# Editing a minibinder against a bacterial transcriptional regulator

The target is a bacterial transcriptional regulator, or possibly one domain of it.

Target sequence: MATEIQTAQDIWPQLSSIVFVPRTERGYQQLSTLREELIALIGESENHPLISLMEVVETLIEKYESEQESAEREDWYALSMQ

Starting minibinder: SEEEEAELARLTRILRRLAKKLPKDVVAPAMKLSRQATITLVKVRKAGGGEQEALKKKLKGLRKEWKAAAKALVRRQFAIEAAQ

The predicted pose of the binder on its target:
Amino acid sequence: MATEIQTAQDIWPQLSSIVFVPRTERGYQQLSTLREELIALIGESENHPLISLMEVVETLIEKYESEQESAEREDWYALSMQ
Amino acid sequence: SEEEEAELARLTRILRRLAKKLPKDVVAPAMKLSRQATITLVKVRKAGGGEQEALKKKLKGLRKEWKAAAKALVRRQFAIEAAQ
Repeated sequence: MATEIQTAQDIWPQLSSIVFVPRTERGYQQLSTLREELIALIGESENHPLISLMEVVETLIEKYESEQESAEREDWYALSMQ
Repeated sequence: SEEEEAELARLTRILRRLAKKLPKDVVAPAMKLSRQATITLVKVRKAGGGEQEALKKKLKGLRKEWKAAAKALVRRQFAIEAAQ
């Protein structure tokens, strides 16, 4: 029988280098690359066990991107004019 | 190329934001293209020779389709905001 905290203690040290809250552009790019690799690995599968990891990684990426809102509208406008 | 990958990253960010604002059925076609382009991009990075060249050509077509879909979504969002 394992508690949630015991599980975290057992697993997190191995995972923390690849799943983390990005605080720098380097970390954000690392997660972005991981997302791309996960998408390619999962392919067309609807029940791959790593789908939930991909969703976590996407959530972390989204958080970082939302903190960069000031440049967002320029990107939208530039795309619309092409 | 770095410029092409930067454009794909930019399109992905735009799509992720628009997916939060627009109905899921409206964004679904662009999400599918994004997924297909990402899979192809990863394959390009791992391939060499003629296979890589074929994959780059496929990616170029997917990127064009994806960009057109994303542009349409941005224009739709702008139209919604203008009506408010």

All structures and binding changes here were predicted by computation, and none was confirmed by measurement.

## 1. R17Q + K21R

On the binder's first helix, Arg17 formed salt bridges with target Glu69 and Glu72, while Lys21 lay against target Trp76. The variant was predicted to be advantageous and became the running best. Gln17 stayed against Glu72 and hydrogen-bonded to Trp76, and Arg21 took over the Glu72 salt bridge. Engaging the tryptophan more closely may have helped.

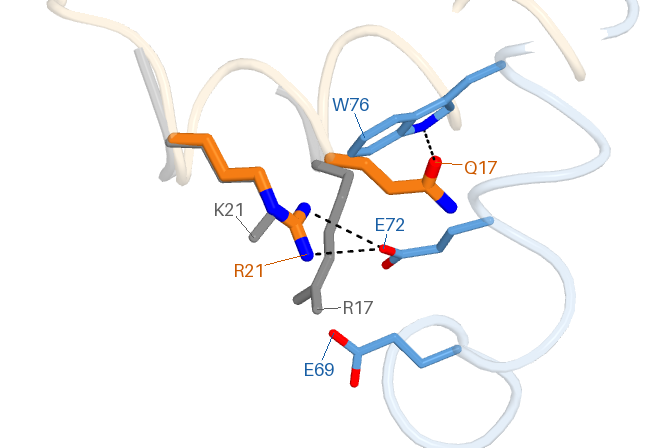
R17Q + K21R beside target Glu69, Glu72 and Trp76, with old side chains gray, new ones orange and target residues blue. Only one of the repeated predictions is pictured each time, with dashes for its possible hydrogen bonds; the description keeps to bonds found in a majority of the models.

## 2. E4D + I14V + Q17R

Binder Glu4 had no lasting contact, Ile14 sat against target Asp75, Trp76 and Leu79, and Gln17 held the Trp76 hydrogen bond. This combination underperformed in silico and was dropped. Val14 kept the same neighbors, but Arg17 left Trp76 and paired with Asp75, perhaps a poor exchange.

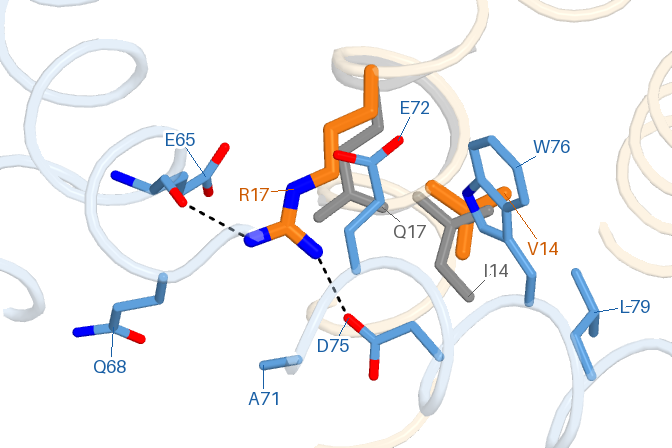
I14V + Q17R near target Glu65, Glu72, Asp75, Trp76 and Leu79.

## 3. L18S + R45W

Binder Leu18 rested on target Trp76, and Arg45, on the second helix, paired with target Glu36. The result was a large predicted loss, with no reliable placement of the binder. Removing a hydrophobic contact and a salt bridge together may have weakened both patches.

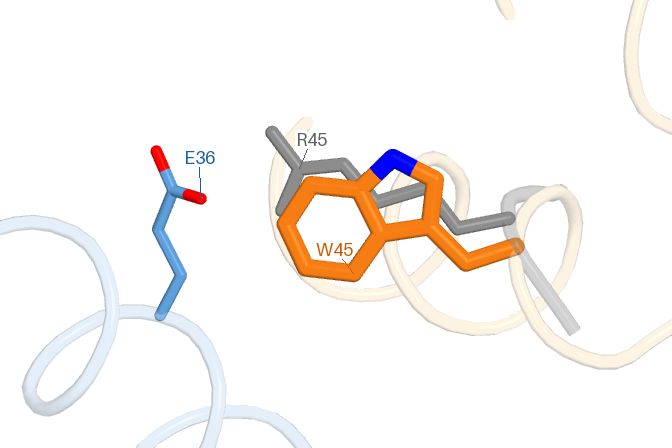
R45W next to target Glu36.

## 4. I14N + Q17L + K46V

Binder Ile14 and Gln17 both touched target Trp76, while Lys46 paired with target Glu37. The edits were computed to be strongly unfavorable. Asn14 hydrogen-bonded to Trp76 but lost Asp75 and Leu79, Leu17 left the tryptophan, and Val46 found no partner. The new hydrogen bond apparently could not offset the lost packing and charge pairs.

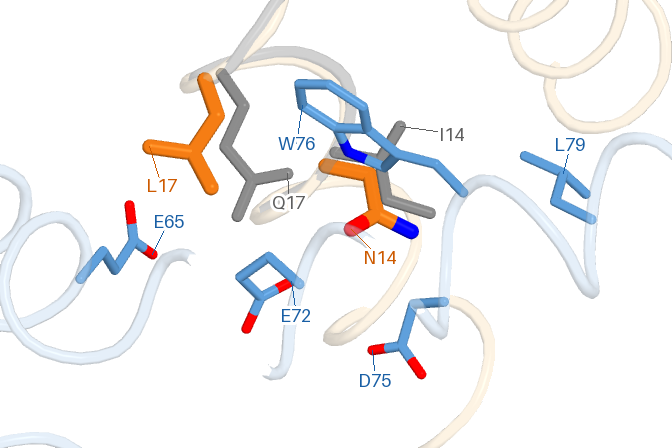
I14N + Q17L among target Glu65, Glu72, Asp75, Trp76 and Leu79.

## 5. R16I + Q17E

Binder Arg16 bridged to target Glu65 but also lay near the like-charged target Arg35. Binder Gln17 touched target Glu72 and Trp76. The pair was predicted to be severely damaging, and the binder's position became uncertain. Removing a positive charge and adding a negative one probably suited this acidic surface badly.

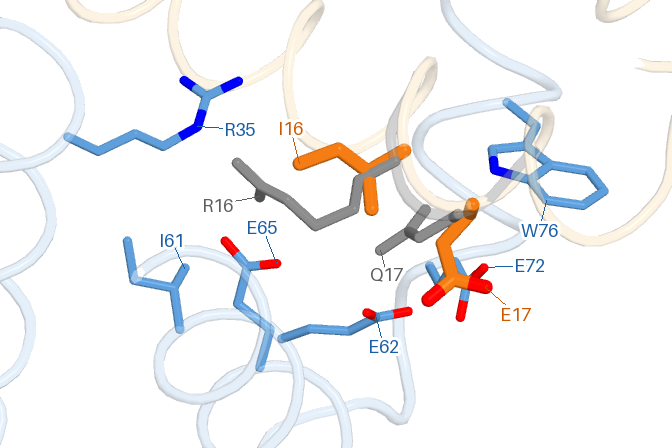
R16I + Q17E with target Arg35, Glu62, Glu65, Glu72 and Trp76.

## 6. R16A + L18Q

These edits replaced the binder's Arg16, partner of target Glu65, and Leu18, neighbor of target Trp76. The variant underperformed badly in silico. The binder shifted, Ala16 only grazed Glu65, and Gln18 merely brushed target Arg73. The original side chains may have helped hold the first helix in register.

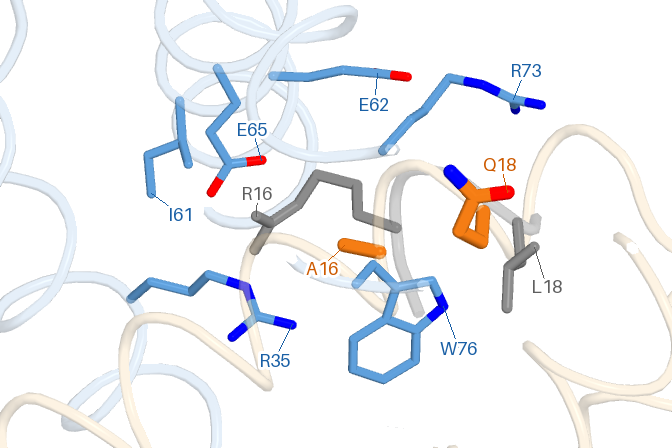
R16A + L18Q near target Glu62, Glu65, Arg73 and Trp76.

## 7. Q17R + A70V

Binder Gln17 hydrogen-bonded to target Trp76, and Ala70, on the third helix, just reached target Leu79. A predicted loss followed. Val70 made fuller contact with Leu79, and Arg17 regained its original salt bridges but left Trp76. As in variant 2, the tryptophan contact seemed worth more than added charge pairing.

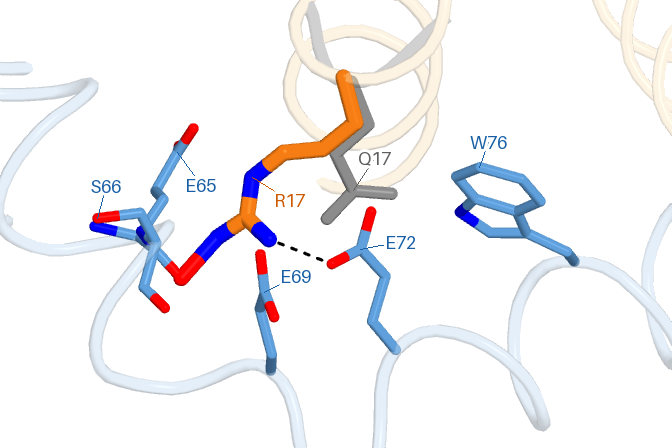
Q17R beside target Glu69, Glu72 and Trp76.

## 8. R13G + Q17I + K20G

Binder Arg13 and Lys20 paired with target Asp75 and Glu62, respectively, flanking Gln17 and its bond to target Trp76. The set was computed to be highly unfavorable and gave no trustworthy complex. Those polar contacts could no longer form, and the glycines may also have destabilized the helix.

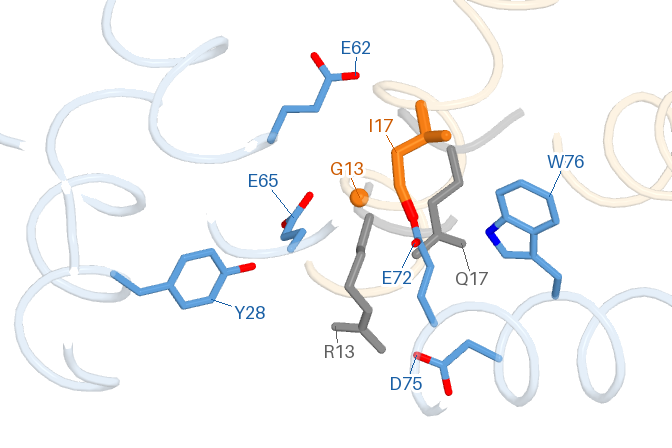
R13G + Q17I near target Glu65, Glu72, Asp75 and Trp76.

## 9. Q17H + K71W

Binder Gln17 engaged target Glu72 and Trp76, while Lys71 touched target Leu79 and hydrogen-bonded to the backbone of target Gln82. The predicted loss was large. His17 only skimmed target Glu69 and Arg73, and Trp71 lay against Leu79 and Ser80. Neither ring preserved its predecessor's hydrogen bond, a plausible cause.

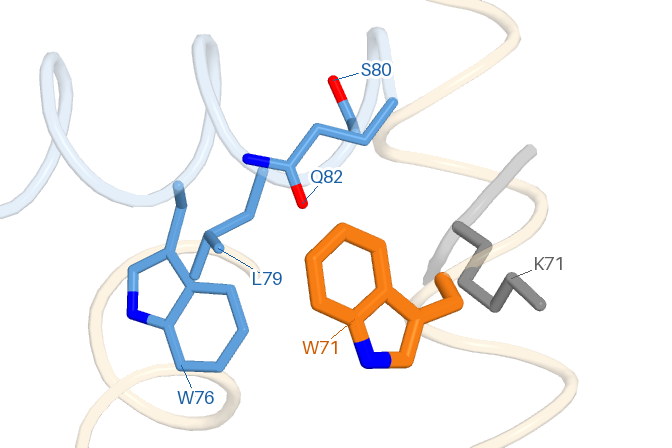
K71W beside target Leu79, Ser80 and Gln82.

## 10. R21I + R35Y + V42G

Binder Arg21 contacted target Glu72 and Trp76, binder Arg35 grazed target Ile39 and Gly43, and binder Val42 sat against target Glu36 and Ala40. The variant underperformed in silico. Ile21 kept only Trp76, while Tyr35 settled against target Ile39, Gly43 and Met54. Gly42 scarcely reached Ala40, and the salt bridge from binder Lys46 disappeared, suggesting a looser second helix.

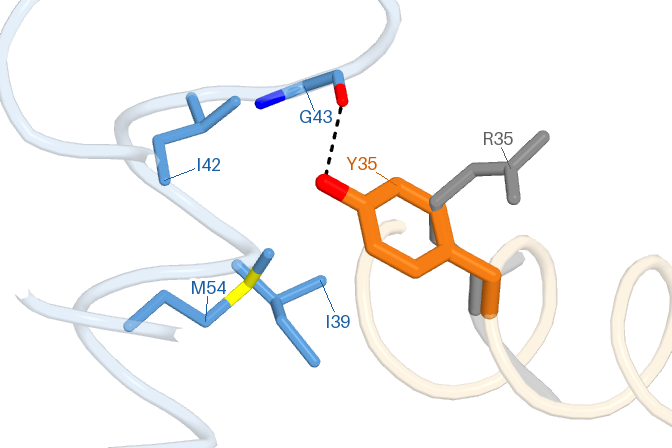
R35Y with target Ile39, Gly43 and Met54.

## 11. L18R + Q77R + F78M

Binder Leu18, Gln77 and Phe78 all surrounded target Trp76, with Phe78 also reaching target Tyr77. Replacing them was predicted to be very damaging, and no dependable binding arrangement emerged. Long, charged arginines probably fitted poorly around this aromatic patch.

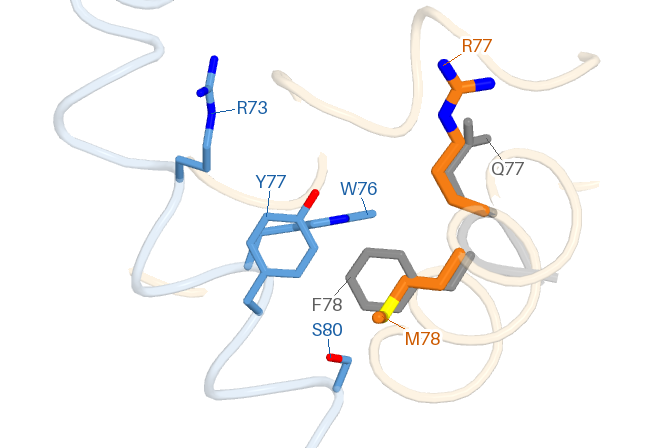
Q77R + F78M near target Arg73, Trp76, Tyr77 and Ser80.

## 12. E2G + S34E + T40V

Binder Glu2 and Thr40 made no persistent target contact, and Ser34 only brushed target Arg35. The edits brought a predicted gain and were carried into the running best. Glu34 formed a salt bridge with that arginine, while the binder's own Arg35 gained target Met54 and Glu58. Gly2 and Val40 stayed off the interface, so charge pairing is the likeliest explanation, though no edit was tested alone.

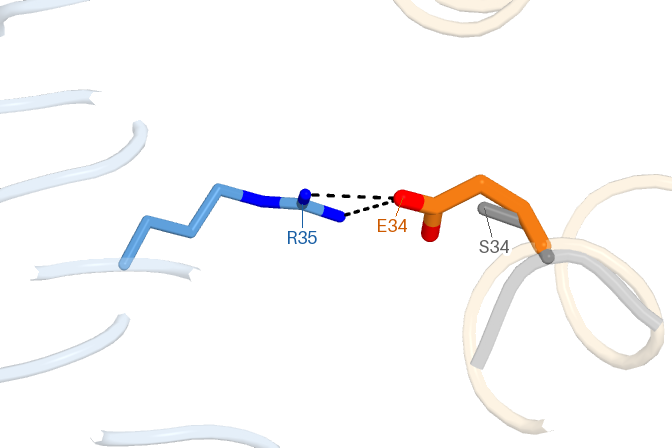
S34E facing target Arg35.

## 13. R21M + W66F

Binder Arg21 bridged to target Glu72 and touched Trp76, whereas binder Trp66 had no regular target partner. This variant outperformed the running best in silico and replaced it. Met21 only grazed Trp76, Phe66 remained off the interface, and binder Arg13 lost its bridge to target Asp75. Binder Lys71 gained target Ser80, but the contacts did not explain the improvement.

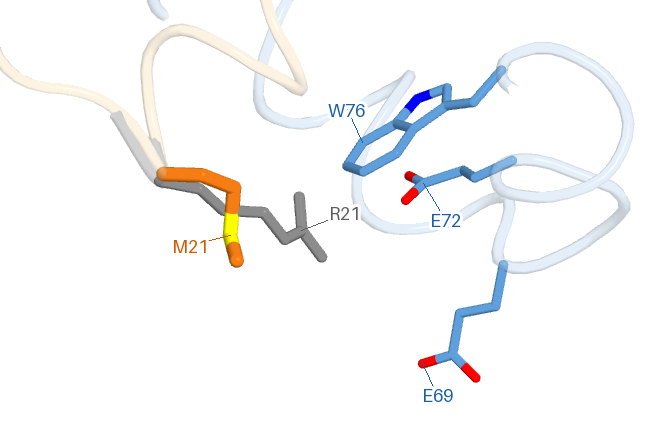
R21M near target Glu69, Glu72 and Trp76.

## 14. L11I + I14K + Q17H

Binder Leu11 and Ile14 shared target Leu79, while Ile14 and Gln17 shared target Trp76. The trio was computed to be sharply unfavorable. Ile11 kept its contact, but Lys14 gave up Asp75 and Leu79 and paired with Glu72, and His17 again left Trp76. A new salt bridge seemed a poor substitute for the original fit.

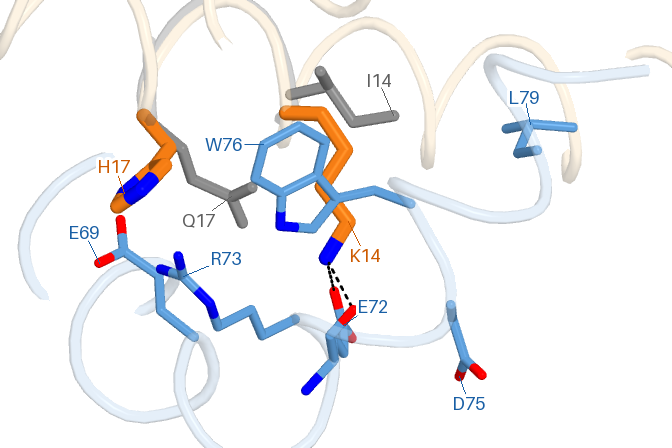
I14K + Q17H among target Glu69, Glu72, Asp75, Trp76 and Leu79.

## 15. L18F + E81K

Binder Leu18 leaned on target Trp76, and Glu81 paired with target Arg73. The edits were predicted to be damaging. Phe18 still met Trp76, but Lys81 had no stable partner. The charge reversal may have been responsible, or the bulkier ring may have displaced binder Gln77, which lost its Trp76 contact.

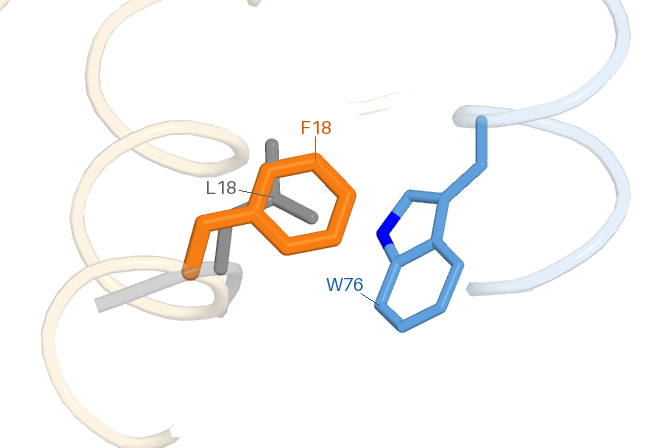
L18F beside target Trp76.

## 16. E34Q + K67V + F78L

Binder Glu34 bridged to target Arg35, Lys67 touched target Leu79 and hydrogen-bonded to Gln82, and Phe78 lay against target Trp76 and Tyr77. The variant underperformed in silico and was set aside. Gln34 offered only a neutral hydrogen bond, Val67 hardly reached its neighbors, and Leu78 kept both aromatic contacts. Weaker polar interactions probably contributed.

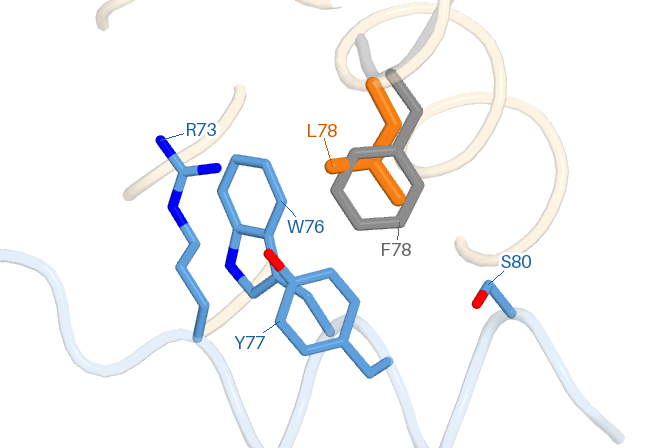
F78L near target Arg73, Trp76, Tyr77 and Ser80.

## The final design

Variant 13 was the best overall, with a large predicted gain over the start and a confidently modelled interface. It carried E2G + R17Q + K21M + S34E + T40V + W66F.

Final sequence: SGEEEAELARLTRILRQLAKMLPKDVVAPAMKLERQATIVLVKVRKAGGGEQEALKKKLKGLRKEFKAAAKALVRRQFAIEAAQ

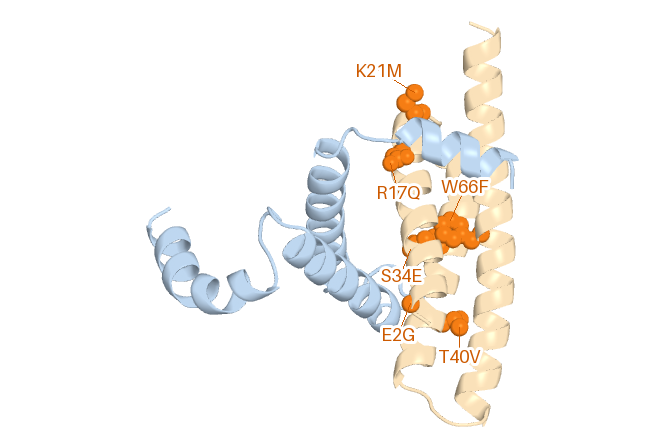
The final complex, with the target pale blue, the binder pale orange and side chains that differ from the start as orange spheres.

## What this target wants

The predictions favored a close, largely hydrophobic fit around target Trp76, Tyr77 and Leu79, supplied by binder Leu11, Ile14, Leu18, Val74 and Phe78. At binder position 17 they favored glutamine, which hydrogen-bonded to Trp76. Every variant that replaced it was a predicted loss. On the second helix, binder Thr38, Ile39 and Val42 covered another patch, spanning target Glu36 to Gly43.

Around these patches, the favored designs matched charges. Binder Arg16, Lys20, Arg35, Arg45 and Lys46 met target Glu65, Glu62, Glu58, Glu36 and Glu37, respectively, while binder Glu34 and Glu81 met target Arg35 and Arg73. Binder Lys67 and Lys71 hydrogen-bonded to target Gln82. Position 21 did not need a charge.

The predictions argued against polar or charged residues at binder positions 14 and 18, glycine in place of contacting helical residues, and trading the Trp76 hydrogen bond for salt bridges. Because every variant combined edits, these preferences remain inferences about individual positions.